# A nanobody against an Actinomycetes DUF1801 protein

A proline, its ring offering a small nonpolar surface, sits in a loop near the start of our target, a DUF1801 domain-containing protein from Actinomycetes. Every structure and binding outcome here is a computer prediction, with no experiment behind it.

The target: MTPGRQPDRNDNQTGPTDVVPAEWIASLPTARQRDDGAQLLQIFGKATGVEPVMWGPSIVGYGALHYRYASGREGDTAKVGFSPRSSAISLYGLQVPGAQDHLVQLGRHRLGAGCVYVPTLAQANLDVLAEVVALAWRA

The starting nanobody: EVQLVESGGGLVQPGGSLRLSCVGSGRSLRLYYMGWYRQAPGQEPEFLARIFGSSNTYYADSVKGRFTISRDLAKSTVYLQMDYLKPEDTAVYYCNARDINGREDAWGQGTQVTVSS

Folding the sequences together gives this model.
């Protein structure tokens, strides 16, 4: 799974939605998701210096990267982003060159294809998270 | 590079309305925040409104309820509908495009709006 990429529902559409990220986060079902989402907005906003937009129904994304598959299909995805899920937080775009030195200090996490999963922000080193987001933003 | 051209300014009486347009060219504006600012003589530029996509809008308190930002992505055009205009709204109005990555920050030349009886 590429960082920040949404499932392809239309061959030529991968753009963000009109949903306001802060409002979406405030509507999440649990206090933990809302609190973690609010903290992530601060961390990612400070590290990137840009406003977030929603990518698909649940990804808060910052910036954009253009990609092209070998088949010739192409689209856009968020450069970095996050999604507070019911069982974990998905972090997108953080597996860039040099990131592993930071990720080993992040606290409890699991690596997926293009994502980093953490159970909660309470178990994460937030200074390290901010550093790796900034590194990925610059890449 | 994005280029922006504003139009629709002019002289209007207090209480009147104007619709400003801003046409973009050079590249697709799909992944840009589009916005409107104004500057009166001797003052710092004032943010008025921005839009991302078709409906992700934000307004300055000073114009909320009177001004409406909208856009037509297919025409690469953003609009500012200004209602209940006051003499204090007299200024040069500027269109702005800022890409989602924060690397490009394009401005038009501005259009004059004068609210006077």

Numbering runs sequentially along each chain, without an antibody scheme. That proline is the target's P16. Swaps are always in the binder, and each variant is compared with the parent sequence, the best design so far.

## CDR1 and CDR2, facing the target's P16 and D18

Would S54K with S55H tighten or loosen the predicted grip? Both CDR2 serines hydrogen-bond through their backbones to the target's D18, and S55 adds packing and a side-chain bond. Tighten it, the prediction says, and both swaps are kept. The backbone bonds and packing survive, while the side-chain bond goes, as does contact between the binder's I100 and the target's V53. Lysine near an acidic residue may help, but the contacts do not explain the gain.

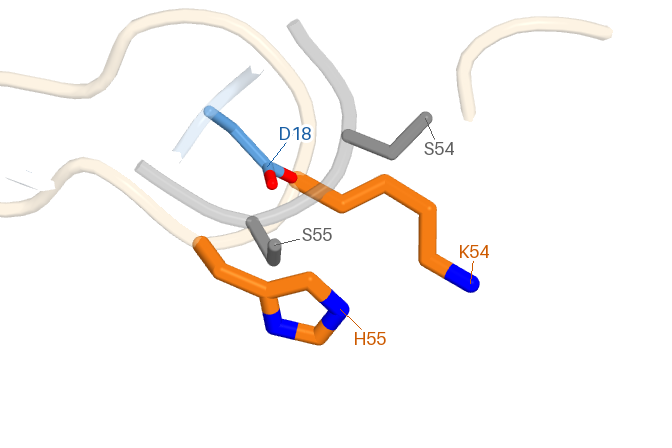
S54K and S55H beside the target's D18, with old side chains gray, new ones orange and target residues blue. These views use one predicted model apiece and draw its polar contacts as dashes; the text goes by what most predictions agree on, which may be fewer bonds.

Does L31I with G53A represent an improvement? The binder's L31 rests on the target's P16, and its G53 grazes D18. No, a large predicted regression, with no reliable placement on the target. Isoleucine branches closer to the backbone than leucine, and alanine adds a methyl where space may be short; either could be responsible.

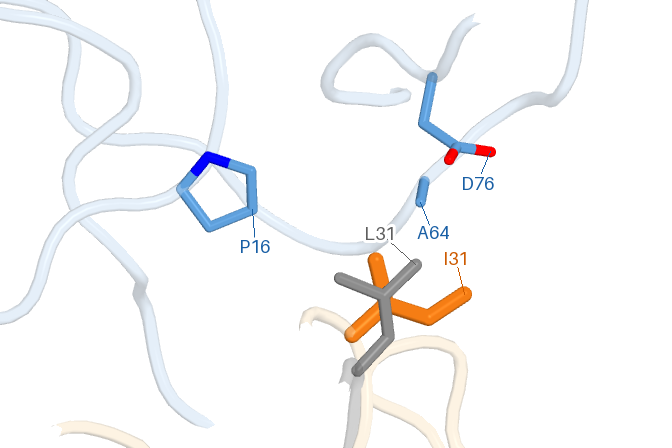
L31I with the target's P16, A64 and D76.

Would L31M with F52R disrupt modelled binding? Both original residues lean on the target's P16, and the binder's F52 also covers the target's V53. Yes, predicted binding is badly disrupted, and no convincing complex emerges. A charged arginine probably suits this nonpolar patch poorly, though methionine may share the blame.

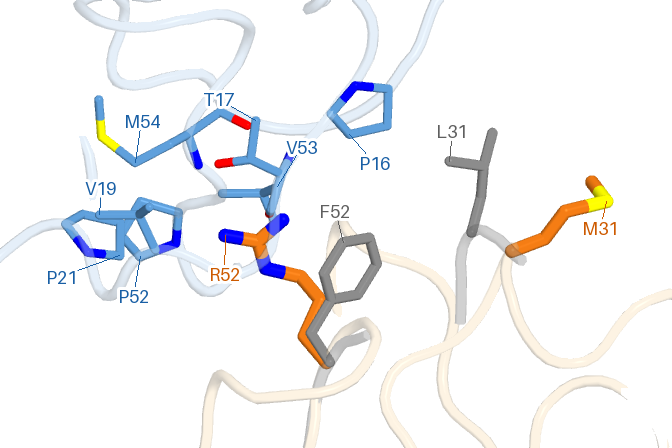
F52R and L31M, overlaid on the earlier pose, near the target's P16, P52 and V53.

How does F52L with G102F affect recognition? The binder's F52 spans the target's P16 and V53, while G102 in CDR3 brushes the target's V50. Recognition is predicted to suffer greatly, leaving the pose uncertain. Leucine stays nonpolar but lacks a flat face, and a ring at 102 may crowd the loop.

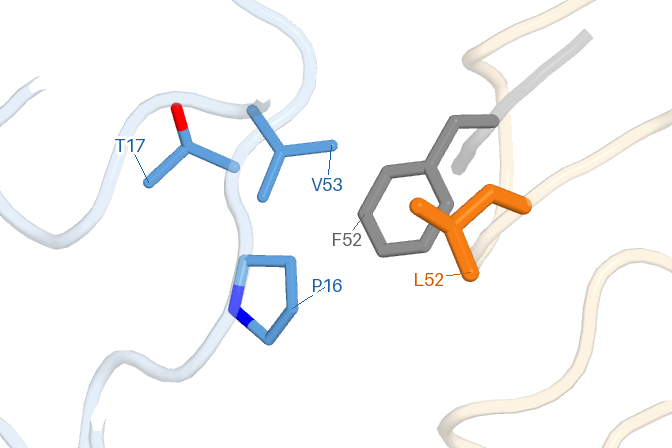
F52L with the target's P16, T17 and V53.

Might Y33G with F52N be expected to bind more poorly? The binder's Y33 lies against the target's E51 and V53 and hydrogen-bonds to the backbone of P52; F52 contacts P16 and V53. Yes, far poorer binding is expected, with no dependable pose. Removing both rings probably leaves the target's V53 with little cover.

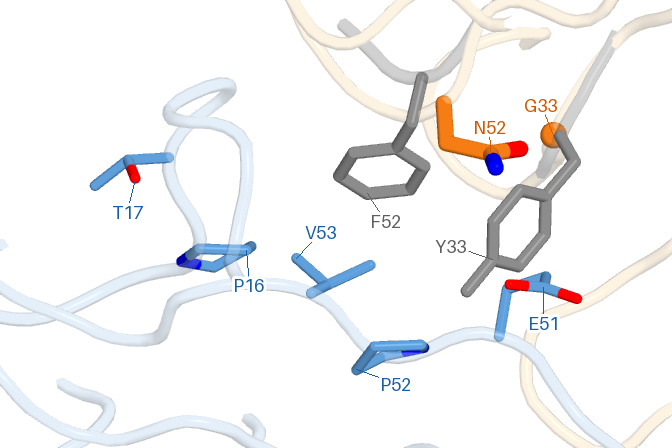
F52N and Y33G, overlaid on the earlier pose, near the target's P16, E51 and V53.

## CDR3 and the target's G63 and A64

Would F52L with N101F strengthen or weaken the computed hold? Besides the ring over the target's P16 and V53, this replaces an asparagine that touches the target's G63 and hydrogen-bonds to the backbone of A64. Weaken it sharply, by prediction, and the binder finds no settled position. Phenylalanine's side chain cannot hydrogen-bond as an amide does, but F52L appears in an earlier loss too, so N101F may not be the cause.

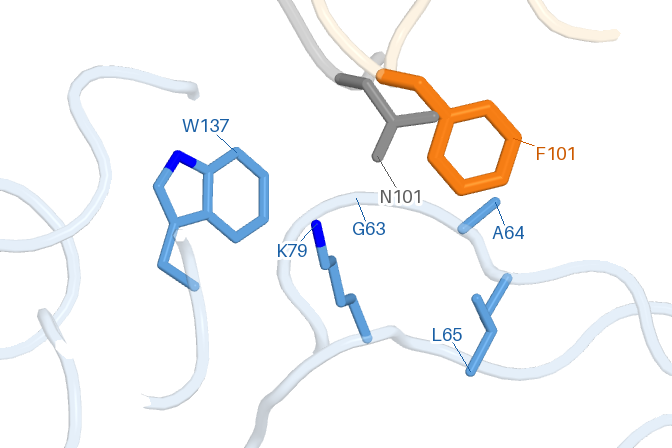
N101F, overlaid on the earlier pose, near the target's G63, A64 and W137.

Is M34L with I100V an improvement? The binder's M34 has no lasting target contact, and I100 sits against the target's G63 and A64. Yes, a predicted improvement, and both swaps join the parent sequence. L34 stays off the target and V100 keeps both contacts. In CDR1, R30 now reaches the target's P16 and L31 reaches W55. Either swap might let the loops settle closer.

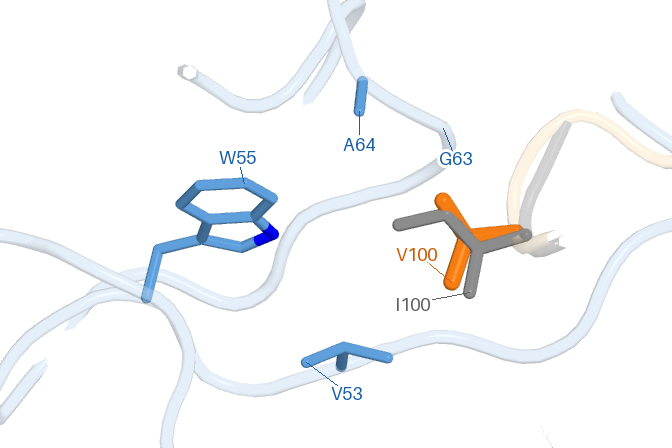
I100V with the target's V53, W55, G63 and A64.

## CDR1 and CDR2, from the target's D76 to E51

Would L31T, R50Y and N56H together disrupt predicted binding? The binder's L31 now touches the target's P16, W55 and D76. Its R50 packs and forms a salt bridge with E51, while N56 lies against D18 and V20, bonding backbone to backbone with D18. Yes, severe disruption is predicted, without a trustworthy pose. Threonine offers less nonpolar surface and tyrosine cannot form the salt bridge, both plausible costs; histidine's part is unclear.

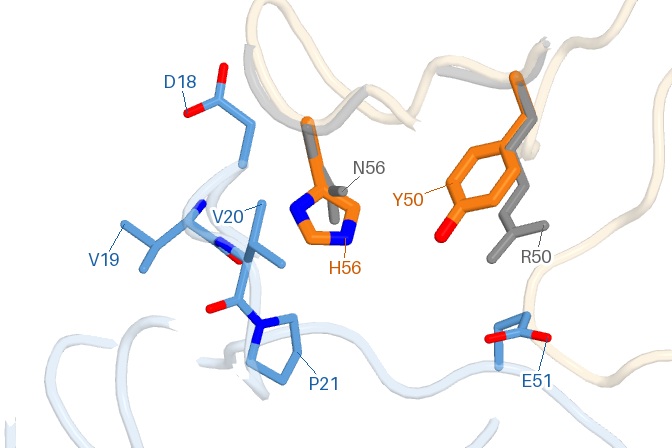
N56H and R50Y, overlaid on the earlier pose, near the target's D18, V20 and E51.

What do L31F, Y33F and N56R do to recognition? Again L31 meets the target's P16, W55 and D76, and N56 meets D18 and V20; Y33 covers E51 and V53 and bonds to the backbone of P52. Predicted recognition improves, and all three are carried forward.

The binder's F31 adds the target's A64 to its contacts. F33 keeps its packing but loses the hydrogen bond. R56 still lies on D18 and V20, gives up the backbone bond to D18, and now bonds to the backbone of P52 and forms a salt bridge with E51. The binder's R50 stops packing on E51 but keeps its own bridge. A broader ring and an added charge pair may explain the gain, though no swap is isolated.

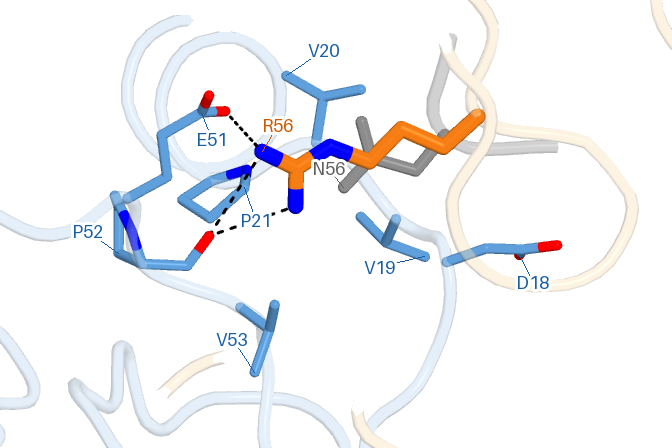
N56R with the target's D18, V20, E51 and P52.

## The glycines and their neighbours

Is N101G with G102L predicted to bind more poorly? The binder's N101 touches the target's G63 and bonds to the backbone of A64, while G102 skims the target's V50. Yes, much poorer binding is expected, with no clear docking position. Losing the amide, or moving the glycine along the loop, could unsettle CDR3.

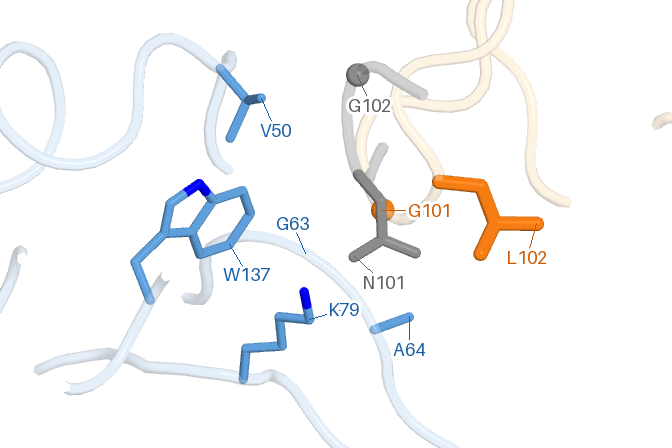
N101G and G102L, overlaid on the earlier pose, near the target's V50, G63 and A64.

Would G53S, V100F and G102L tighten or loosen the modelled grip? The binder's glycines only graze the target's D18 and V50, respectively, and V100 rests on G63 and A64. Loosen it greatly, in the model, which cannot place the binder with confidence. All three add bulk, perhaps more than these loops can accommodate.

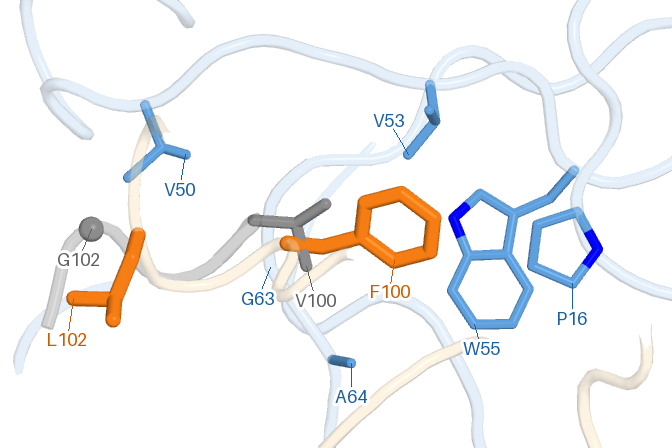
V100F and G102L with the target's V50, W55, G63 and A64.

## The arginines and the surface around the target's P16

Does R30Y with R50N improve computed binding? The binder's R30 forms a salt bridge with the target's D76 and bonds to the backbone of T14; its R50 pairs with E51. No, a steep predicted regression, and the pose becomes unreliable. Neither replacement is charged, so losing the salt bridges is the likely cost.

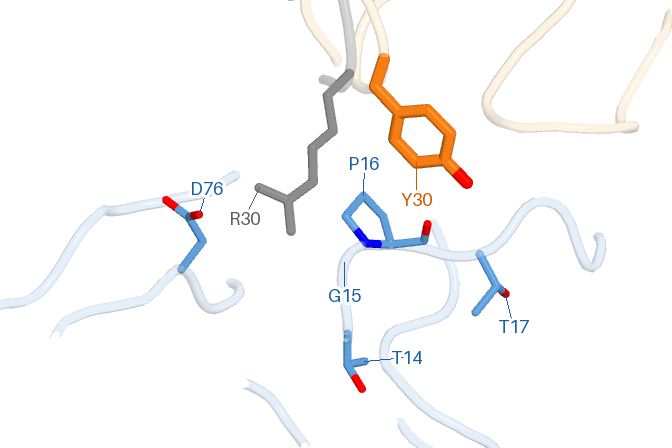
R30Y, overlaid on the earlier pose, near the target's T14, P16 and D76.

Would F52S with R56K disturb modelled binding? F52 covers the target's P16 and V53, while R56 lies along D18 and V20 and bonds to E51 and the backbone of P52. Yes, drastically, according to the prediction, which yields no credible complex. Lysine keeps the charge with fewer bonding options, but losing the ring could be enough by itself.

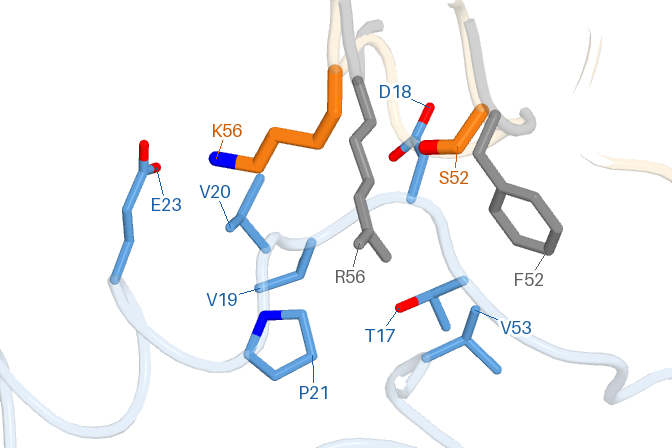
R56K and F52S, overlaid on the earlier pose, near the target's D18, V20 and V53.

How does recognition respond to G53V with G102S? These binder glycines make only glancing contact with the target's D18 and V50. It is predicted to suffer heavily, with no firm pose. Such slight contacts explain little. Glycine permits tight spacing and unusual backbone angles, which at least one of these positions may need.

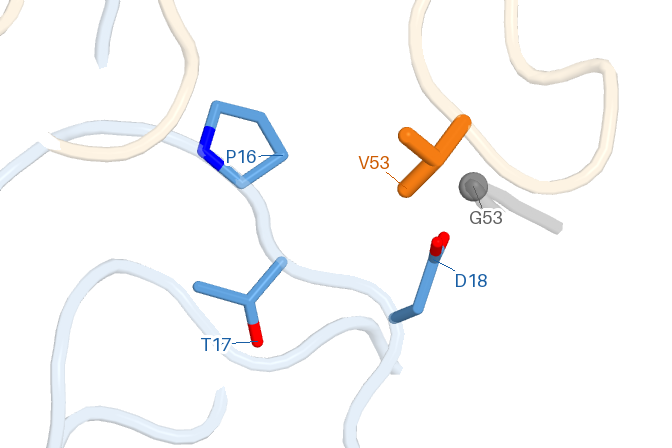
G53V with the target's P16, T17 and D18.

Might F31H with F52Y be expected to bind more poorly? The binder's F31 touches the target's P16, W55, A64 and D76, and F52 touches P16 and V53. Yes, far poorer binding is predicted, again without a reliable pose. Both replacements remain aromatic but add polar atoms, which this patch may not tolerate.

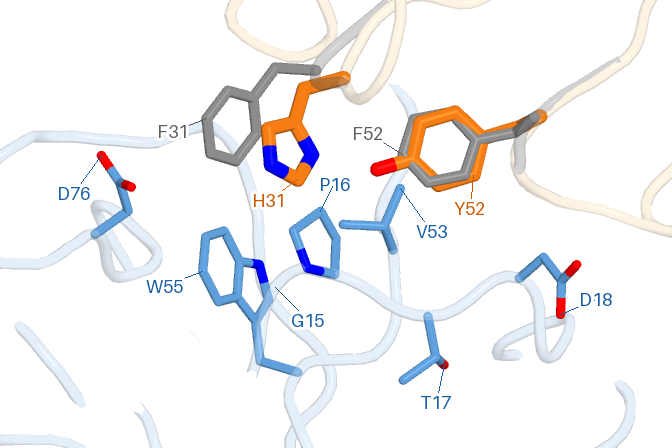
F31H and F52Y with the target's P16, V53, W55 and D76.

## What the target asks of a binder

The best design carries L31F, Y33F, M34L, S54K, S55H, N56R and I100V. It is predicted to bind far better than the start, with moderate confidence in the modelled interface.

Its sequence: EVQLVESGGGLVQPGGSLRLSCVGSGRSLRFYFLGWYRQAPGQEPEFLARIFGKHRTYYADSVKGRFTISRDLAKSTVYLQMDYLKPEDTAVYYCNARDVNGREDAWGQGTQVTVSS

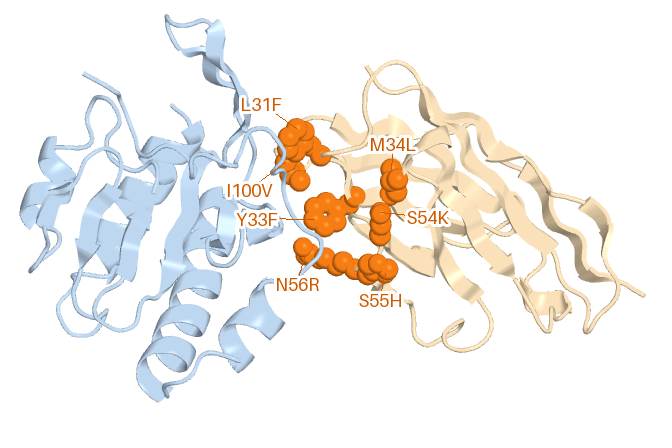
The whole final complex, with the target pale blue, the binder pale orange and side chains that differ from the start as orange spheres.

The predictions favor a nonpolar centre, with phenylalanines at binder positions 31, 33 and 52 covering the target's P16, V53 and W55. Around it, they favor arginines at 30, facing the target's D76, and at 50 and 56, facing E51. Binder positions 54 and 55 hold the target's D18 through their backbones and accept larger side chains. Against the target's G63 and A64, the favored pair is a compact valine at 100 and a hydrogen-bonding asparagine at 101.

The predictions discourage added polarity at binder position 31, neutral replacements for the arginines at 30 and 50, and any change to F52, G53, N101 or G102. Every variant making such a change fares far worse, although each carries more than one swap, so individual blame remains an inference.